# A minibinder against a Comatulida NTF2-related export protein

The starting design is a 68-residue helical minibinder that lies across the exposed strands of its target, NTF2-related export protein 1-like isoform X2 from Comatulida. All structures and binding outcomes here are model predictions, and experiments might show something different.

Target sequence, possibly a single domain: MAAVSSVTFKAAADSACQAGEAFHKIYFETFDKKRNKIDTLYHDTSTMVWNGHPVRGSKEITAFLEHLPTSETTLENLMCQPVIDTFTEGQTTVLVTIFGHIKFNGHKEKPFTANFTLARPVQSKVFKIFSNYFRYQE

Starting binder: RRRRANRIIRIQLSTLLQIPQQPEVADFLSKPNATAEDFRRLFEELEFAPKQVERNVRFYERLAAEDR

Backbone model:
Amino acid sequence: MAAVSSVTFKAAADSACQAGEAFHKIYFETFDKKRNKIDTLYHDTSTMVWNGHPVRGSKEITAFLEHLPTSETTLENLMCQPVIDTFTEGQTTVLVTIFGHIKFNGHKEKPFTANFTLARPVQSKVFKIFSNYFRYQE
Amino acid sequence: RRRRANRIIRIQLSTLLQIPQQPEVADFLSKPNATAEDFRRLFEELEFAPKQVERNVRFYERLAAEDR
């Protein structure tokens, strides 16, 4: 069904945009203001790379992030794309990348990029992070 | 040589597209004086949603202006 494929691509792109817009606000609000709740956003087996340092597992990731100072984040840019193959399998997967600036208490403000692989399993309406990446901009 | 705008955009696009070499991205990044319209065309070729195209074109314009 060719018409279904075309509608699916447009719907996937629109859905990814909406998911990315909603998610980034929740994530950085949680990161800056509610760091102790950040674990609720990560899938159990998620992975993270923080400035080249890999961390595996939601417990390990959240422990790492909770050790960071309090922060104020200013987001400058957002790009989102759907992962079509998983979308057609009933799981919605979205890639998100962000550029912004972050000020950790006791440190000067730095520009950064971050990305997220978000997925919403078939039985859930809630996106969780399956992997993410954070890097200071040079 | 490379402007800050191109470096930031390269990082974001490579993350989203999980590089392999995308000829459209390489062509854009090779331009010495890429315009906002060049960037818009790139995003349209990559099939980004229209809201994203407009937001990211404005972002690119800001970054390019800062490099001057």

The binder's first helix rests on the target's Thr97, Phe99, Thr113 and Asn115, while its fourth runs along the strand from Glu76 to Cys80 and reaches Cys17 and Glu21. Between them, the binder's Gln12, Leu16, Phe43 and Asn56 surround the target's Met79. Each variant is compared with the parent sequence, meaning the best design so far.

## The first helix and its surroundings

The binder's Ile8 sits against the target's Phe99, and its Arg62 forms a salt bridge with the target's Glu76. Is the Ile8→Gln + Arg62→His variant worse at binding?

Yes, it is predicted to be worse, and it cannot be placed reliably on the target. Glutamine is a polar partner for an aromatic ring, and histidine is shorter than arginine and mostly uncharged, so either change could be responsible.

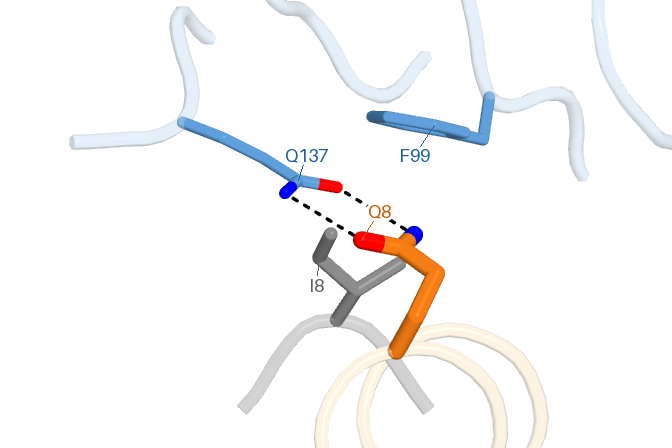
Ile8→Gln near the target's Phe99 and Gln137, with the old side chain gray, the new one orange and target residues blue. These views use one predicted model apiece and draw its polar contacts as dashes; only those that persist from model to model count as bonds in the text.

The binder's Thr15 leans on the target's Asn115, while its Arg68 has no lasting contact. Does Thr15→Ser + Arg68→Gln gain or lose affinity?

It gains predicted affinity and becomes the parent sequence. Ser15 hydrogen-bonds to the target's Thr97 and Asn115, although the binder's Arg7 loses a bond to the target's Glu138 backbone. Without threonine's methyl group, the hydroxyl may align more freely, but a contribution from Gln68 cannot be excluded.

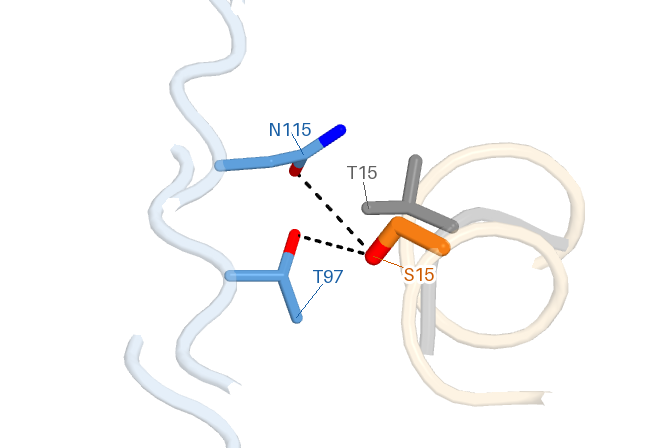
Thr15→Ser beside the target's Thr97 and Asn115.

The binder's Leu17, in the loop after the first helix, makes no consistent contact with the target. Could Leu17→Pro weaken the interaction?

Yes, it likely weakens it greatly, and the model finds no dependable pose. Proline restricts the backbone and lacks an amide hydrogen, so it may distort the loop that holds neighboring Leu16 against the target.

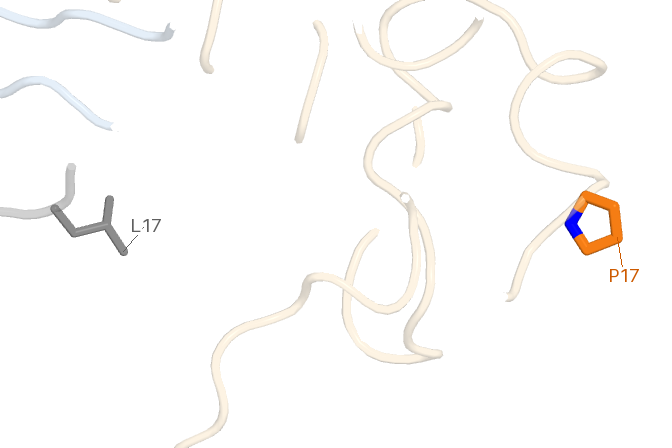
Leu17→Pro overlaid on the parent's pose, with no target residue near enough to draw.

The binder's Arg4 only grazes the target's Phe99, His101 and Pro111. Does Arg4→Glu improve binding?

No, predicted binding declines. Glu4 has no stable partner, though the binder's Arg55 gains contact with the target's Leu78. The reversed charge may suit this edge less well, but such faint contacts explain little.

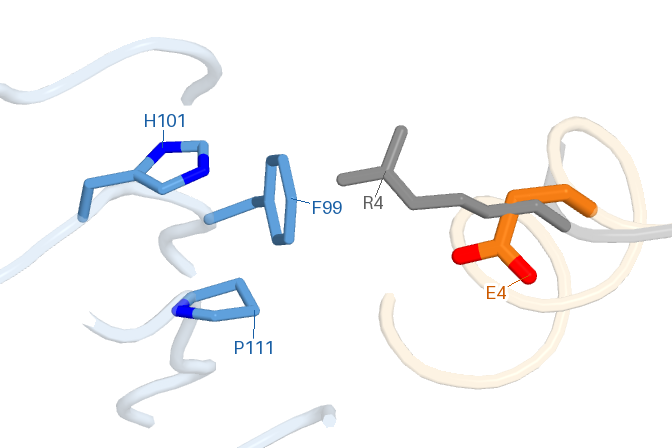
Arg4→Glu with the target's Phe99, His101 and Pro111.

## Around the target's Met79 and Gln81

The binder's Leu13 touches the target's Met79, and its Leu46 makes a backbone hydrogen bond to the target's Gln81. Is Leu13→Ile + Leu46→Val a poorer binder?

Yes, the prediction is poorer. Ile13 still meets Met79, but Val46 loses the hydrogen bond and only brushes the target's Phe9 and Gln81. The binder's Ser15 also loses its bond to the target's Asn115. Both replacements branch close to the backbone, which helices accommodate less readily, and either might shift the fit.

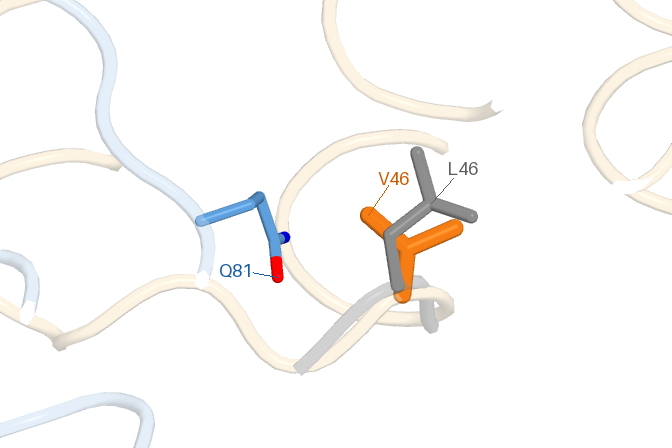
Leu46→Val next to the target's Gln81.

The binder's loop residue Gln18 lies against the target's Leu95. Does Gln18→Tyr raise or lower affinity?

It lowers the computed affinity. Tyr18 finds no regular partner. The binder's Leu17 now reaches the target's Val83 and Leu95, and its Gln52 reaches Met79, but its Asn56 loses a hydrogen bond to the target's Leu78 backbone. In this parent sequence, the rearrangement seems to cost more than it returns.

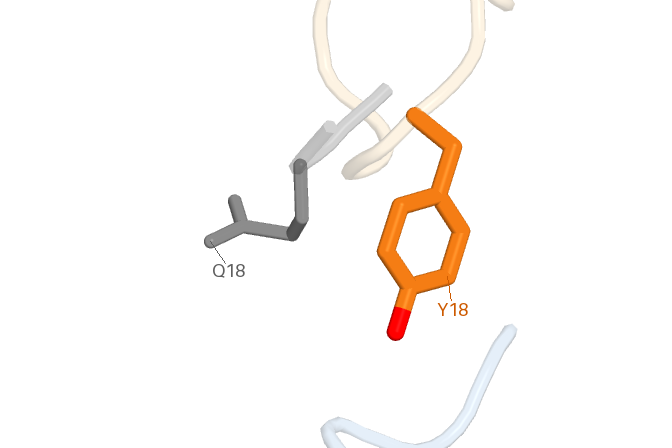
Gln18→Tyr with the earlier binder overlaid on the new pose and no target residue within drawing range.

The binder's Asn56 hydrogen-bonds to the target's Asn77 and Leu78 backbone and touches Met79, whereas its Leu17 has no settled contact. Might Leu17→Pro + Asn56→Gln weaken the interaction?

Yes, a large loss is predicted, with no trustworthy pose. The proline was very damaging alone, so this pair says little about Gln56.

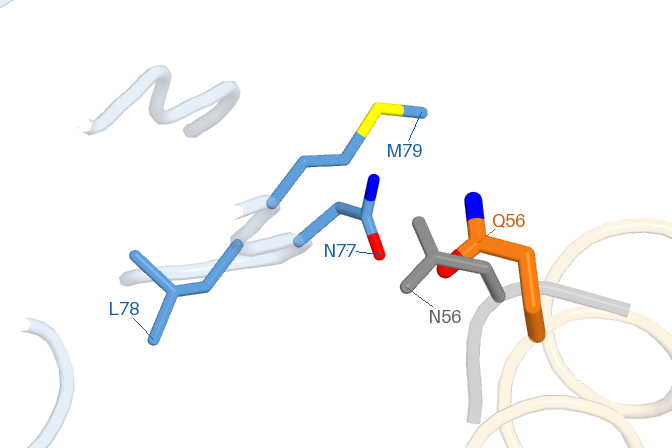
Asn56→Gln overlaid on the parent's pose, near the target's Asn77, Leu78 and Met79.

The binder's Leu46, in the third helix, bonds to the target's Gln81 through its backbone. Is binding improved by Leu46→Ala?

No, modelled binding falls. Ala46 keeps that bond and the binder's Arg7 regains the target's Glu138 backbone, but the binder's Asn56 lets go of the target's Leu78. Leucine's bulk may help support the binder's own helices, which would also fit the valine result.

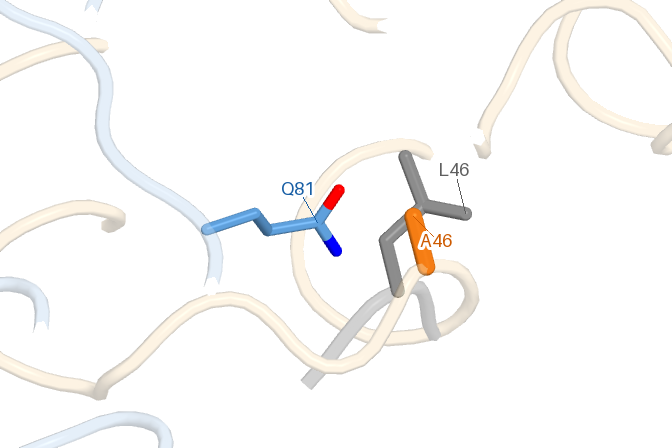
Leu46→Ala beside the target's Gln81.

## The hydrogen bonds to the strands

The binder's Ser15 bonds to the target's Thr97 and Asn115, and its Pro50 lightly touches the target's Asp14. Does Ser15→Thr + Pro50→Ser bind less well?

Yes, it is expected to. Thr15 keeps the bond to Asn115 but not the one to Thr97, and Ser50 just skims the target's Lys10. This is consistent with a preference for serine at position 15, although losing proline's rigidity at the start of the fourth helix could also matter.

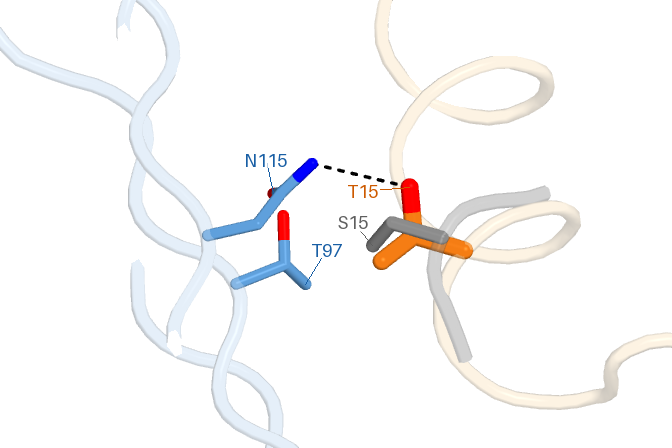
Ser15→Thr with the target's Thr97 and Asn115.

The binder's Asn56 sits against the target's Met79 while bonding to Asn77 and the Leu78 backbone. Does Asn56→Gln, on its own, gain or lose affinity?

It loses a great deal of predicted affinity. Yet Gln56 keeps all these contacts, and others appear, including the binder's Gln12 against the target's Phe99. The contacts therefore do not explain the result. The extra methylene may make the same bonds possible only with strain.

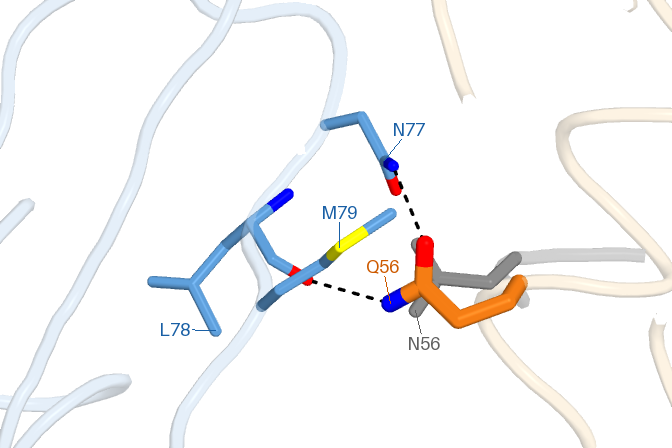
Asn56→Gln beside the target's Asn77, Leu78 and Met79.

## The loops and the central patch

The binder's Gln18 rests on the target's Leu95, and its Phe39, in the third helix, is just within reach of the target's Met79. Could Gln18→Tyr + Phe39→Met weaken the interaction?

That is unlikely, as the pair is predicted to strengthen it, and it becomes the parent sequence. Tyr18 only grazes the target's Asp85, and Met39 has no persistent target contact. The binder's Leu17 now makes a backbone bond to the target's Gln81 and nestles against Val83 and Leu95. Some contacts go, including the bond from the binder's Leu46 to Gln81 and its Leu16 against Leu95.

Since Tyr18 alone was unfavorable, Met39 makes the difference in this setting, perhaps because its flexible side chain lets the loop settle. Whether it would help without Tyr18 is untested.

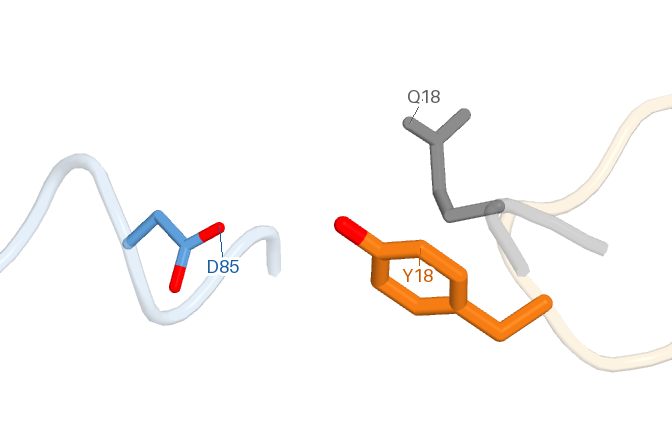
Gln18→Tyr near the target's Asp85, with the earlier binder overlaid on the new pose.

The binder's Leu16 covers the target's Met79, Gln81 and Thr97, while its Arg62 now only brushes the target's Glu76. Does Leu16→Glu + Arg62→Glu improve binding?

No, predicted binding drops sharply and the pose is uncertain. Glu16 would bury a charge in a largely nonpolar patch, and Glu62 would face another acid. Either could contribute.

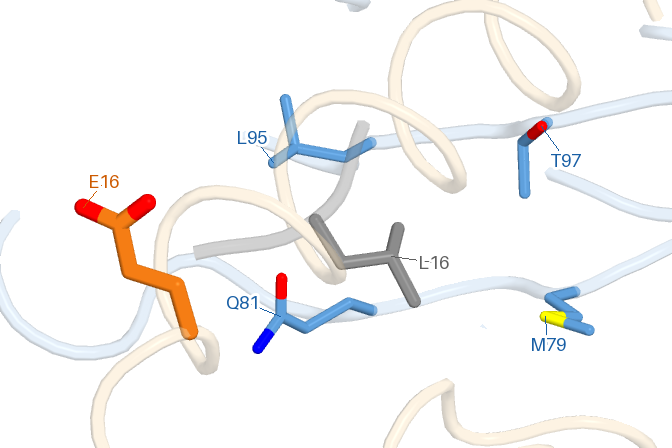
Leu16→Glu overlaid on the parent's pose, among the target's Met79, Gln81, Leu95 and Thr97.

The binder's Arg7 hydrogen-bonds to the target's Gln137, and its Leu17 engages the target's Gln81, Val83 and Leu95. Is Arg7→Glu + Leu17→Phe worse at binding?

No, it is predicted to be about equivalent, and the parent sequence stays. Glu7 has no steady partner and Phe17 touches only Gln81. New contacts may compensate, as the binder's Leu16, Glu47 and Phe48 meet the target's Leu95, Phe9 and Gln81, respectively.

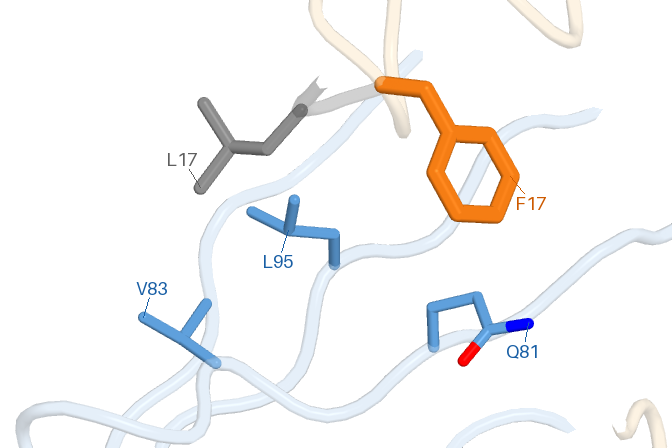
Leu17→Phe with the target's Gln81, Val83 and Leu95.

The binder's Gln12 bonds to the target's Asn77 and Thr97 backbone and lies against Met79, which the binder's Leu13 also touches. Does Gln12→Lys + Leu13→Met gain or lose affinity?

It loses heavily in the prediction, and no convincing pose emerges. Glutamine's amide both donates and accepts hydrogen bonds, whereas lysine only donates and brings a charge into a crowded site. That is a plausible cause, but the effect of Met13 cannot be separated from it.

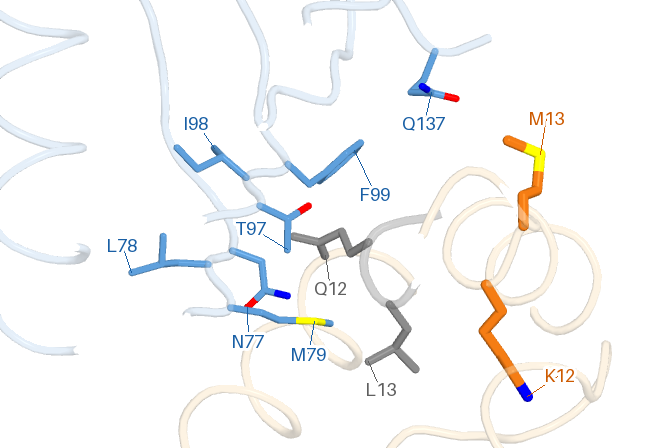
Gln12→Lys + Leu13→Met overlaid on the parent's pose, near target residues including Asn77, Met79, Thr97 and Phe99.

## The rim of the interface

The binder's Glu47, in the loop before the fourth helix, makes glancing contact with the target's Lys10. Could Glu47→Gly weaken the interaction?

Probably not, since the model predicts stronger binding, and this variant becomes the parent sequence. Gly47 skims the target's Phe9 and Ala13. The binder's Ala49 and Gln52 gain contact with the target's Cys17, though its Arg55 loses a bond to the target's Leu78 backbone. Glycine's small size and backbone freedom may let the loop draw closer to the target's helix.

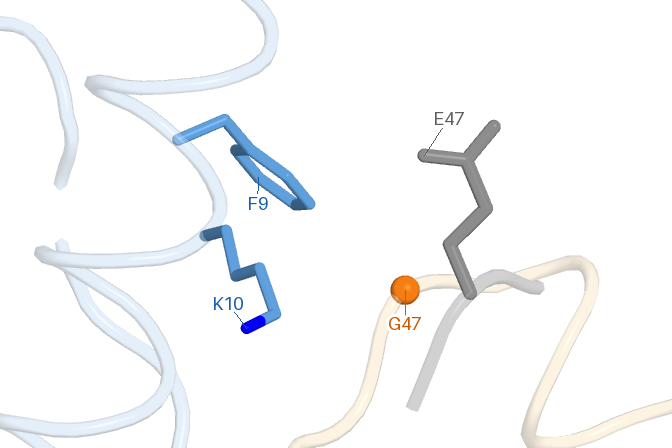
Glu47→Gly near the target's Phe9 and Lys10.

The binder's Ile19 scarcely reaches the target's Gln81, and its Ala26, in the second helix, has no regular contact. Does Ile19→Tyr + Ala26→Lys give better binding?

No, computed binding declines. Tyr19 lies against Gln81, the binder's Ile9 picks up the target's Met79, and Lys26 finds no partner. The binder's Leu17, however, loses the target's Val83. The larger ring may displace the loop, although Lys26 could also play a part.

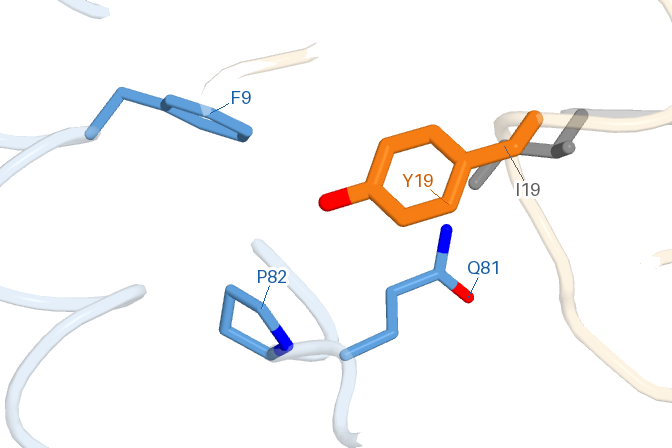
Ile19→Tyr with the target's Phe9, Gln81 and Pro82.

## The whole interface

The best design overall carries Thr15→Ser + Gln18→Tyr + Phe39→Met + Glu47→Gly + Arg68→Gln. It is predicted to bind far better than the starting design, with a confidently modelled interface.

Final binder: RRRRANRIIRIQLSSLLYIPQQPEVADFLSKPNATAEDMRRLFEELGFAPKQVERNVRFYERLAAEDQ

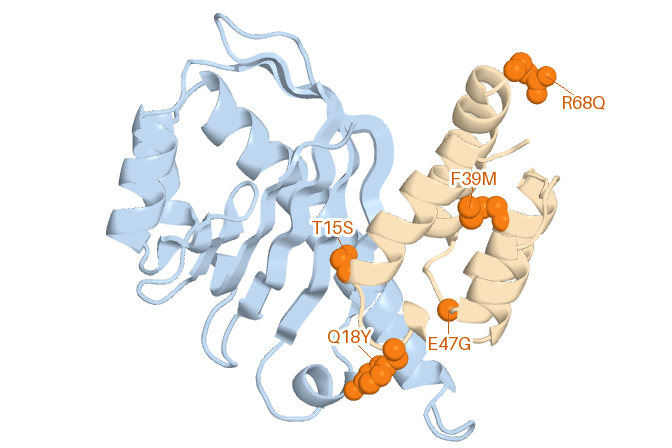
The final complex, with the target pale blue, the binder pale orange and side chains that differ from the start as orange spheres.

The predictions favor a binder that encloses the target's Met79 with nonpolar side chains, here Leu13, Leu16 and Phe43, and reaches the neighboring strands with neutral polar groups. The binder's Gln12 and Asn56 bond to the target's Asn77 and strand backbone, and length matters at position 56, where even glutamine fares badly. A small hydroxyl at binder position 15 appears to suit the target's Thr97.

Around this center, the binder's Ile8 and Phe59 cover the target's Phe99, its Leu17 meets Val83 and Leu95, and its Arg55 and Arg62 pair with Glu21 and Glu76. The predictions also favor leucine at binder position 46, glycine at 47, and Tyr18 when accompanied by Met39.

They argue against proline at binder position 17 and glutamate at 4. With less certainty, because the changes came in pairs, they also discourage a charge at 12 or 16, a polar residue at 8, and an acid facing the target's Glu76.